Side-chain swaps in a nanobody against a carrier domain

We started from a nanobody of 117 residues, modelled against a carrier domain-containing protein from Pseudonocardiaceae.

The target: MTETGTNSGADVGETVTLIWREVLAVPVDENSDFFESGGHSVAVLQIINRIQECYGTELSVRDVFENSVLGDFIGVVRTRVNG

The starting nanobody: QVQLQESGGGLVQPGGSLRLSCAASGSTFSILVTGWYRQAPGKQRELVAAIEIGGITFYADSVKGRFTISRDNAKNTVYLQMNSLKPEDTAVYYCTALDGSTLQLYWGQGTQVTVSS

Predicted starting complex, target first:
């Protein structure tokens, strides 16, 4: 993703979805559950690391476990980025 | 509640090898995954490798084929064997462990790896 041009930030939902697709190596959408999509504790570490890289936002492991549906997880990330 | 002790860092020439160790003590029965991060000066930290209790492993693309993570359950110790080391591997390496009962990520103090001629 290039951040040149007019993007004032790629949509958090799009970025987080891409992260899940790359980490889990399967198709996902907003209704996908992290664990049903093959998520495991290694994937949790990868996701937290990628979110930190993108936004500087420190997520906890609990954030992932308690918001395991992608749409819900995106909401958590949006809140942390805007806060 | 979990303490992590790294060892094995040092100065090595390019192409050389080092083996890092991460010994866990305390309430270790709930640890789900142990991982290695590294951070070079002026760079973001990077997840390098991880191994979960079920045996699943992860390696960053930059280290695949050169680094191997393994676990000795009898010693509660995770190892990172680093072969074919390059100057870009120079960093402080941190061991981390995820405790499944508390969902906390514990960190060691770090060990310096320097790859230089």
């Amino acid at each position: 993703m290039t951040e040149t041009g007019t993007n004032s930030g790629a949509d958090v939902g799009e970025t987080v979805t891409l992260i899940w697709r790359e980490v889990l190596a399967v198709p996902v959408d907003e209704n996908s559950d992290f664990f049903e999509s093959g998520g495991h504790s290694v994937a949790v570490l990868q996701i937290i690391n990628r979110i930190q890289e993108c936004y500087g936002t420190e997520l906890s492991v609990r954030d992932v476990f308690e918001n395991s549906v992608l749409g819900d997880f995106i909401g958590v990330v949006r809140t942390r980025v805007n806060g | 509640q979990v303490q992590l002790q790294e060892s094995g860092g040092g100065l090595v020439q390019p192409g050389g090898s080092l083996r890092l160790s991460c010994a866990a003590s305390g309430s270790t029965f709930s640890i789900l995954v142990t991982g290695w991060y590294r951070q070079a000066p002026g760079k973001q930290r990077e997840l390098v490798a991880a191994i979960e209790i079920g045996g699943i492993t992860f390696y960053a693309d930059s280290v695949k084929g050169r680094f191997t993570i393994s676990r000795d359950n009898a010693k509660n110790t995770v190892y990172l064997q680093m072969n074919s080391l390059k100057p870009e591997d120079t960093a402080v390496y941190y061991c981390t462990a995820l405790d499944g009962s508390t969902l906390q990520l514990y960190w060691g103090q770090g060990t310096q790896v320097t790859v230089s001629s």

Every structure here was predicted, and every verdict on binding was calculated from those structures rather than measured. Numbering runs sequentially along each chain.

The nanobody sat across a mostly helical face. Its CDR1 residue Val33 rested against target Ser41, Val42 and Leu45. In CDR2, Glu52 hydrogen-bonded to target Ser41, while Ala50, Ile56 and Phe58 together covered target His40, Val42 and Gln46. In CDR3, Leu98, Leu103 and Leu105 spread over target Leu45, Val61, Arg62 and Phe65. The framework joined in, with Tyr37, Gln44 and Leu47 touching the target and Arg45 forming a salt bridge to target Glu58.

Each step made its swaps in the nanobody that was best so far, which we call the template.

1. Once p.Thr102Asp was introduced in CDR3, binding was expected to increase relative to the template, then the starting design. Thr102 had only grazed target Arg62, whereas Asp102 made a backbone hydrogen bond with it. A negative charge near an arginine may also have helped, although no salt bridge appeared. The nanobody's Leu105 reached target Val61, and framework Tyr37 and Gln44 let go of target Asn49 and Glu53. Asp102 was carried forward.

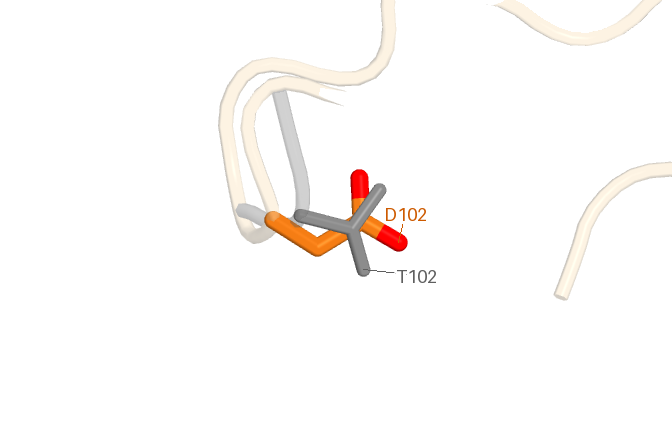
The p.Thr102Asp swap, old side chain in gray and new in orange; target residues are blue in these close-ups, though none was near enough to draw here. Here and below, any dashes link polar atoms that lie close in one sampled model; some don't hold up in repeat predictions, and the text doesn't count them.

2. The swaps p.Leu32Ile in CDR1 and p.Leu98Ile in CDR3, placed in the template, left predicted binding about where it was. Ile32 settled against target Ser41 with a backbone hydrogen bond, where leucine had scarcely reached, and Ile98 added target Val44 and Leu45 to Val61. But the nanobody's Leu105 lost target Leu45 and Val61, and its Leu47 lost a backbone hydrogen bond to target Asn49. Gains and losses may have cancelled, and the template stood.

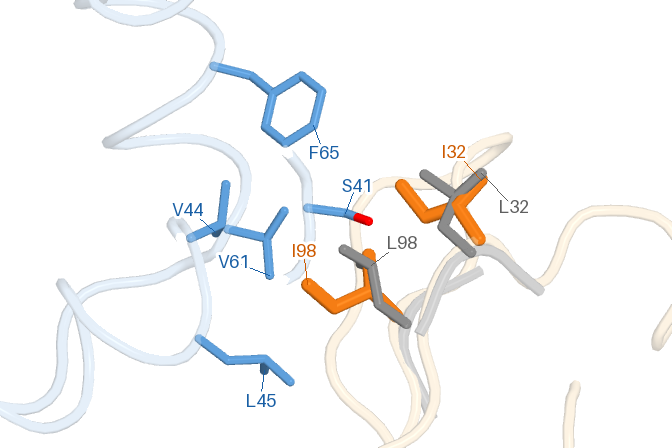
The p.Leu98Ile and p.Leu32Ile swaps, with target Ser41, Val44, Leu45, Val61 and Phe65.

3. The variant with p.Val33Ala and p.Leu103Phe looked, in the prediction, like neither a better nor a worse binder than the template. The smaller Ala33 kept target Ser41 but gave up Val42 and Leu45, while Phe103 kept target Arg62 and Phe65 but gave up Val61. The nanobody's Ala50 and Leu98 picked up target Val42 and Leu45, perhaps compensating. Neither swap was kept.

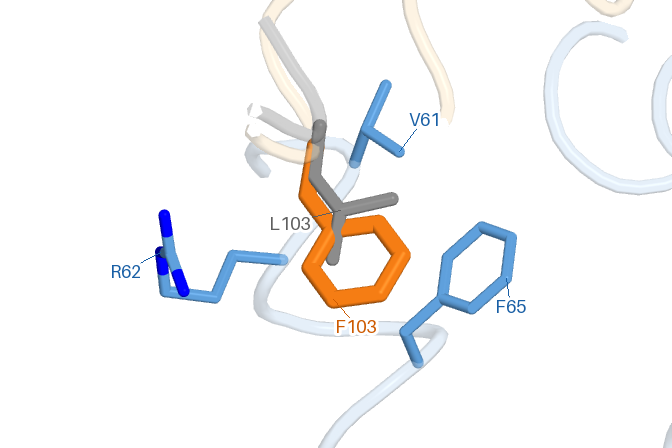
The p.Leu103Phe swap, with target Val61, Arg62 and Phe65.

4. By the model's reckoning, the p.Leu105Tyr variant was a far weaker binder than the template. Leu105 had lain against target Leu45 and Val61, and with tyrosine there the nanobody could not be placed reliably. A large ring tipped with a hydroxyl probably suited that close, greasy site poorly. Leucine stayed.

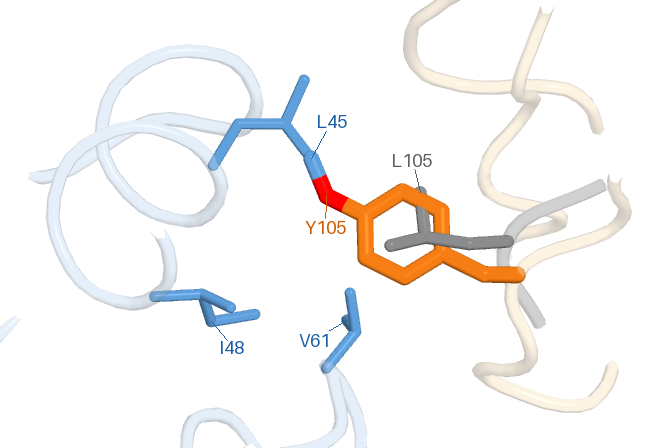
The p.Leu105Tyr swap, with target Leu45, Ile48 and Val61.

5. With p.Leu32Ile and p.Leu103Met together, binding was expected to decrease relative to the template. Ile32 leaned on target Ser41, this time without the hydrogen bond. Leu103 had spanned target Val61, Arg62 and Phe65, but the unbranched methionine held only Phe65, and the nanobody's Val33 slipped off target Val42. The narrower coverage at 103 was a plausible cause, though the swaps were not separated. Both were dropped.

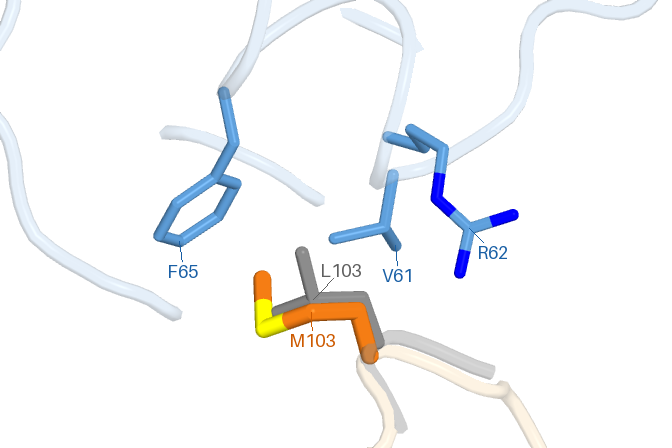
The p.Leu103Met swap, with target Val61, Arg62 and Phe65.

6. Placed alone in the template, p.Leu103Tyr shifted predicted binding unfavorably. Tyrosine likewise met only target Phe65, and neighboring Leu105 lost target Val61. Phenylalanine, in the company of Ala33, had held on to target Arg62, so the trouble may have been the added hydroxyl more than the ring. The template kept Leu103.

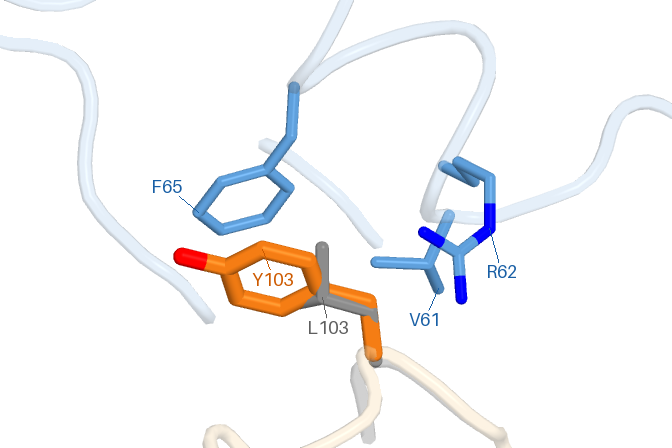
The p.Leu103Tyr swap, with target Val61, Arg62 and Phe65.

7. The variant carrying p.Thr28Ile in CDR1 and p.Glu52Asn in CDR2 looked like a better binder than the template in the model. Position 28 made no lasting contact either way. In the template, Glu52 lay against target His40 and Val42 without its original hydrogen bonding. The shorter, neutral Asn52 bonded to target Ser41 and stayed against Val42, which the nanobody's Ala50 now touched too. That pointed toward asparagine, without isolating it. Both swaps entered the template.

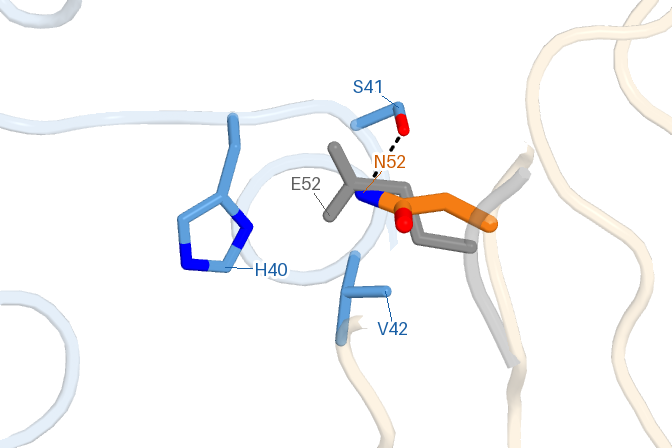
The p.Glu52Asn swap, with target His40, Ser41 and Val42.

8. As the model judged it, the p.Val33Ile variant was a much weaker binder than the template. Isoleucine touched target Ser41, Val42 and Leu45 just as valine had, yet the nanobody's Ala50 lost target Val42 and its Leu105 lost target Val61. One extra carbon in a snug spot may have propped the surfaces apart, which would fit the earlier tolerance of alanine. Valine remained.

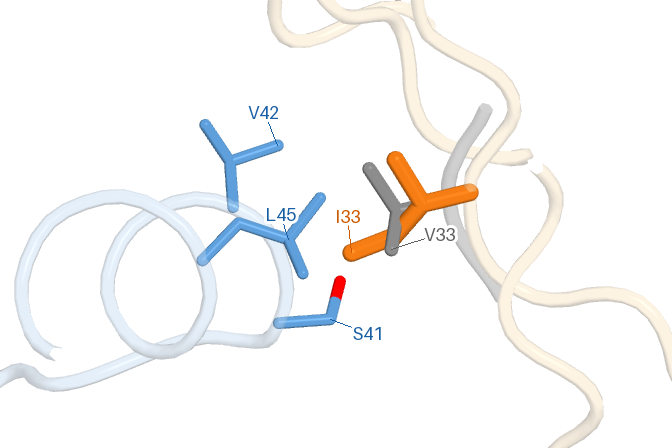
The p.Val33Ile swap, with target Ser41, Val42 and Leu45.

9. Once p.Val33Leu and p.Leu103Gln were combined, binding was expected to fall far below that of the template. Leu33 kept valine's partners, but the nanobody's Ala50 again came off target Val42. Polar Gln103 retained target Phe65 and lost Val61 and Arg62. Extra bulk at 33 and reduced hydrophobic coverage at 103 could each have contributed, and the pair was discarded.

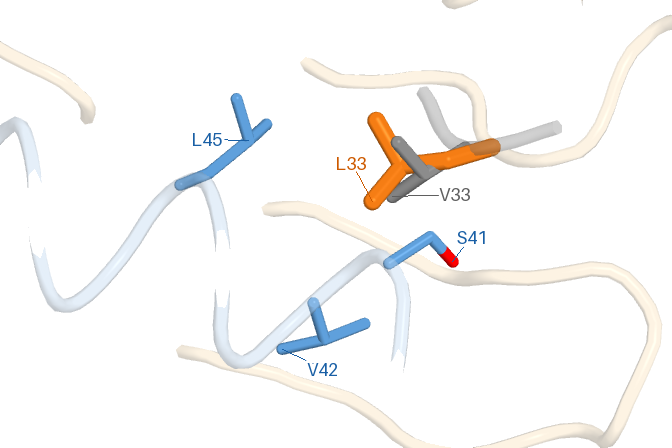
The p.Val33Leu swap, with target Ser41, Val42 and Leu45.

10. The CDR2 swaps p.Ile56Ser and p.Phe58Trp shifted predicted binding sharply for the worse. Ile56 had covered target His40 and Val42, whereas little Ser56 only brushed Val42. Trp58 kept phenylalanine's contacts with target Val42 and Gln46 and added a hydrogen bond to Gln46, but the nanobody's Asn52 lost its bond to target Ser41. Either the missing hydrophobic cover or the larger ring may have unsettled the loop. The template was unchanged.

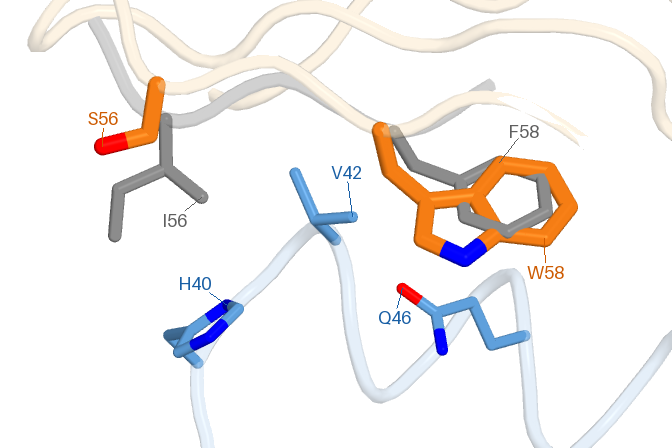
The p.Phe58Trp and p.Ile56Ser swaps, with target His40, Val42 and Gln46.

11. The variant with p.Ile51Leu and p.Asn52Ile looked, computationally, like a far worse binder than the template. No dependable arrangement of the complex emerged, so there were no new contacts to read. Ile51 had been at the fringe of target Val42, while Asn52 had hydrogen-bonded to target Ser41, something an isoleucine side chain cannot do. Position 52 was the likelier suspect, and neither swap survived.

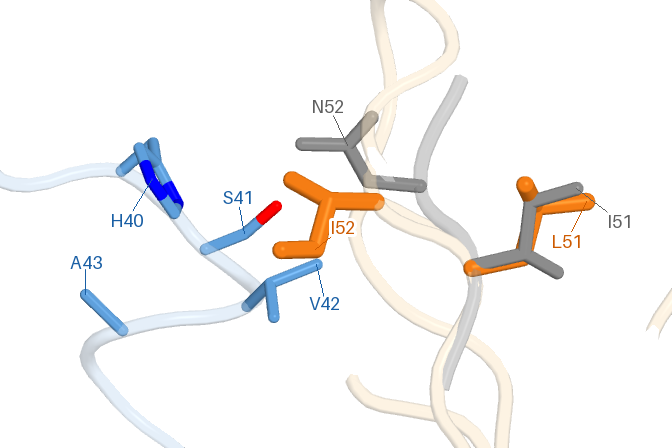
The p.Asn52Ile and p.Ile51Leu swaps laid onto the template's pose, with target His40, Ser41, Val42 and Ala43.

12. By the model's estimate, the variant with p.Thr57Ile and p.Phe58Tyr in CDR2 was a stronger binder than the template. Position 57 went from brushing target Val42 to having no regular partner, and Tyr58 stayed against target Gln46 while leaving Val42. The contacts did not explain the gain, nor could it be assigned to one swap. Both were carried forward.

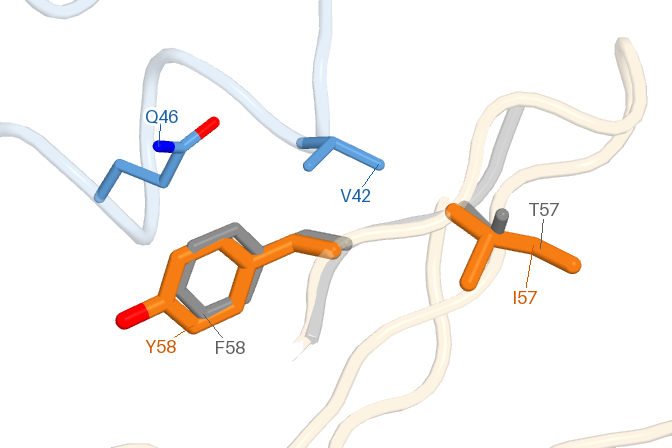
The p.Phe58Tyr and p.Thr57Ile swaps, with target Val42 and Gln46.

13. With p.Asn52Lys and p.Leu103Arg in place, binding was expected to drop steeply relative to the template. The model found no convincing way to seat this variant. Long, positively charged side chains had replaced both the compact partner of target Ser41 and the leucine over target Val61, Arg62 and Phe65. Crowding at 52 or repulsion from target Arg62 might have been responsible. We kept the template.

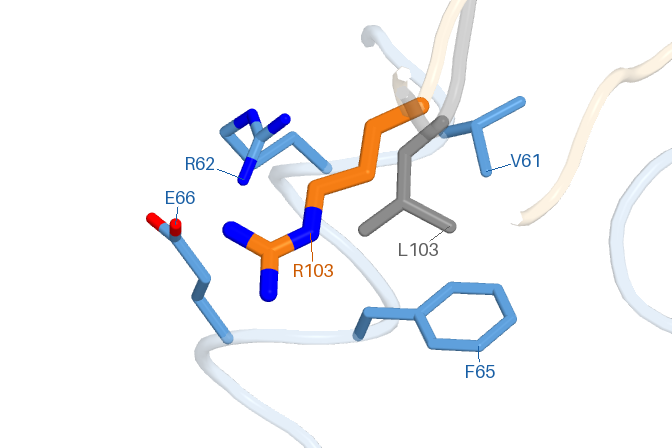
The p.Leu103Arg swap laid onto the template's pose, with target Val61, Arg62, Phe65 and Glu66.

14. Adding p.Phe29Ser in CDR1 and p.Gln104Glu in CDR3 left modelled binding essentially where it was. Neither position touched the target consistently, before or after, which probably explained why such changes in size and charge mattered so little. The nanobody's Leu32 lost a backbone hydrogen bond to target Ser41 at no evident cost. The swaps were not retained.

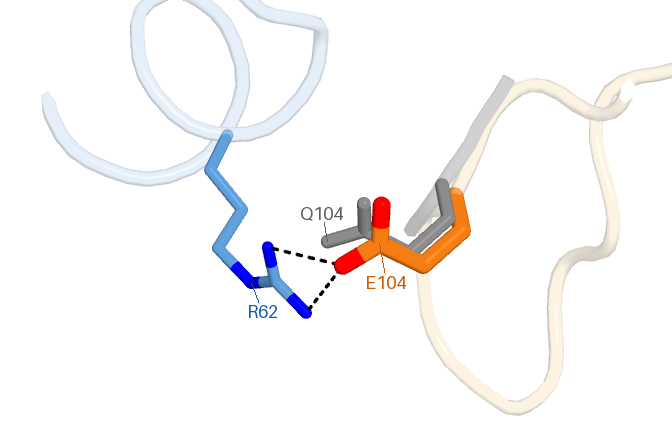
The p.Gln104Glu swap, with target Arg62.

15. The variant with p.Leu32Met and p.Leu105Phe was predicted to be a much worse binder than the template. Met32 rested on target Ser41 without leucine's backbone hydrogen bond. Phe105 kept target Leu45 and Val61 and even reached Ile48. Because tyrosine alone had fared so badly there, an oversized ring at 105 seemed the likelier problem, despite its wider reach. Both leucines stayed.

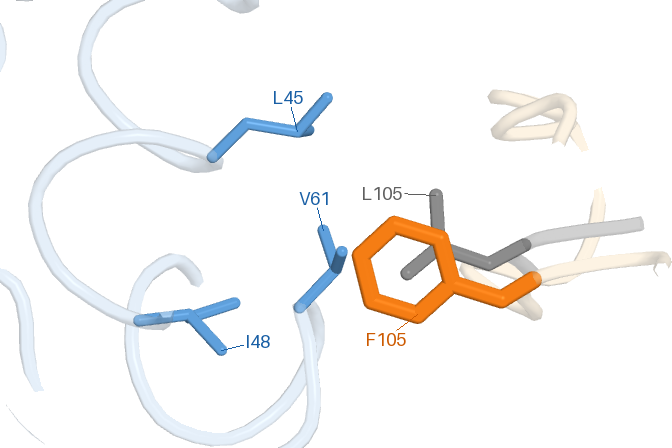
The p.Leu105Phe swap, with target Leu45, Ile48 and Val61.

16. In the model's view, the variant with p.Leu32Thr and p.Tyr58Asp was a far weaker binder than the template. Thr32 lost the backbone hydrogen bond and hardly met target Ser41. Asp58 stayed against target Gln46 and gained a hydrogen bond to it, but lacked the ring's broad surface. The nanobody's Val33 left target Val42, and its Glu46 came near the similarly negative target Glu53. These changes probably outweighed the new bond, and the pair was set aside.

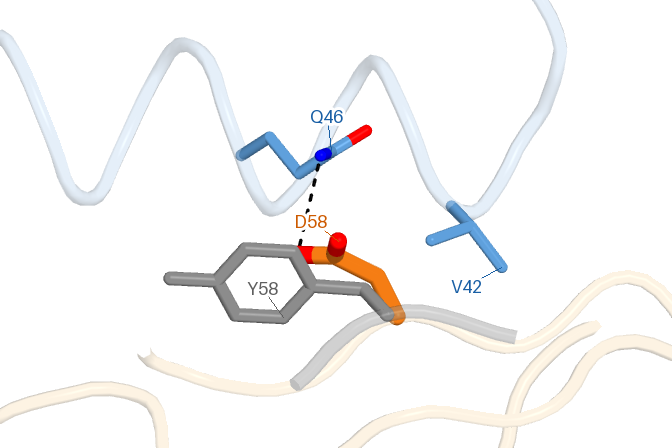
The p.Tyr58Asp swap, with target Val42 and Gln46.

17. Once p.Asn52Asp and p.Tyr58Phe were made, binding was expected to decrease relative to the template. Asp52 stayed against target Val42 but lost the hydrogen bond to Ser41, while Phe58 regained target Val42 alongside Gln46. Aspartate is about the size of asparagine, so the neutral amide may have mattered, though the loss of tyrosine's hydroxyl could have contributed too. Asn52 and Tyr58 remained.

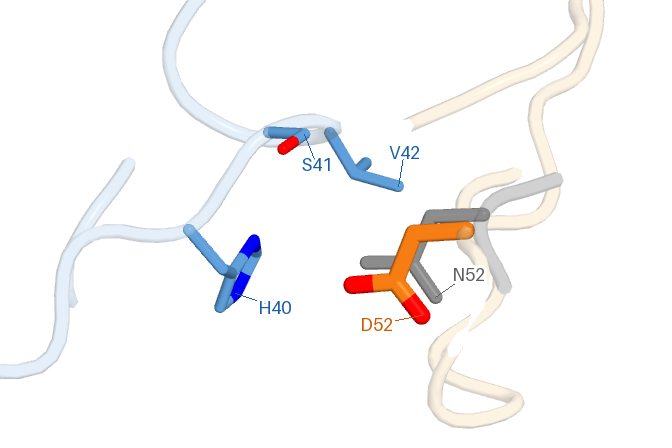
The p.Asn52Asp swap, with target His40, Ser41 and Val42.

18. On its own, p.Gln104Glu left predicted binding about level with the template. Where glutamine had no settled partner, glutamate just skimmed target Arg62 and formed no salt bridge. Framework Gln44 gained a hydrogen bond to the backbone of target Gln52, without evident benefit. An opposite charge merely nearby was apparently not enough, and the template stood.

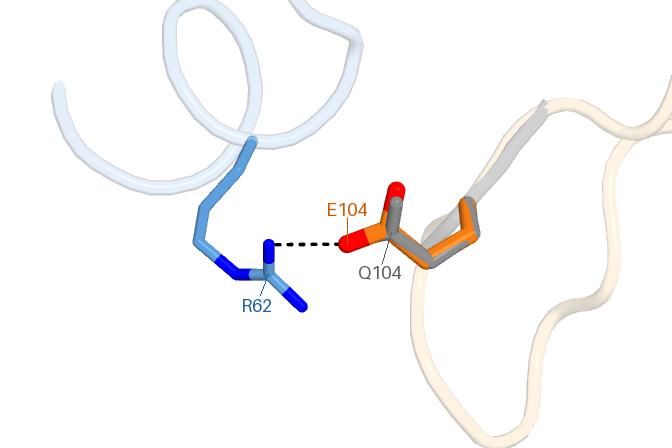
The p.Gln104Glu swap, with target Arg62.

The best design overall was the one from step 12, carrying p.Thr28Ile, p.Glu52Asn, p.Thr57Ile, p.Phe58Tyr and p.Thr102Asp. It was predicted to bind far better than the starting nanobody, with a confidently modelled interface.

Its sequence: QVQLQESGGGLVQPGGSLRLSCAASGSIFSILVTGWYRQAPGKQRELVAAINIGGIIYYADSVKGRFTISRDNAKNTVYLQMNSLKPEDTAVYYCTALDGSDLQLYWGQGTQVTVSS

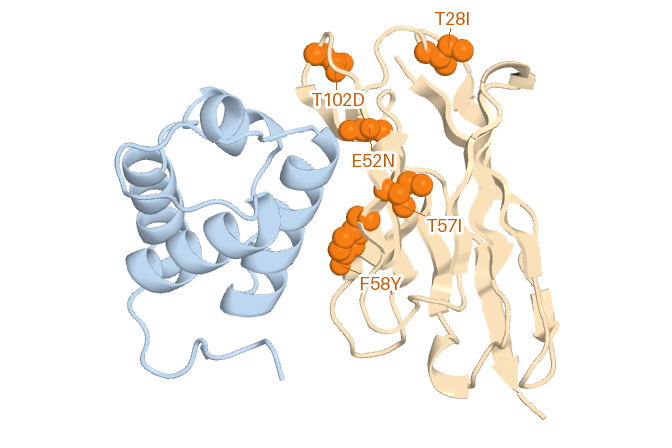
The whole final complex, with the target in pale blue, the nanobody in pale orange and the side chains that differ from the start as orange spheres.

So what did this target want? The predictions favored closely fitted aliphatic side chains over its hydrophobic surface: the nanobody's Val33 against target Ser41, Val42 and Leu45, its Leu105 on target Leu45 and Val61, and its Leu103 across target Val61, Arg62 and Phe65. Leu98 on target Val61 and Ile56 over target His40 and Val42 extended that cover.

Around these, they favored the nanobody's Asp102 beside target Arg62, the only gain traced to a single swap. On evidence from paired swaps, they also favored a small neutral amide, Asn52, bonding to target Ser41, and an aromatic ring, Tyr58, against target Gln46. The nanobody's Leu32 supplied a backbone hydrogen bond to target Ser41. Framework Arg45 paired with target Glu58 and framework Leu47 lay along target Leu45, Gln46 and Asn49, though neither was varied.

The predictions disfavored anything larger than valine at nanobody position 33, aromatic rings at 105, and polar or charged replacements at 103. Variants with a charged or hydrophobic replacement for Asn52, serine at 56, or tryptophan or aspartate at 58 also lost ground, always alongside another swap. Extra contacts or a new hydrogen bond were no guarantee of improvement, and the models generally favored preserving the fit of the surrounding interface.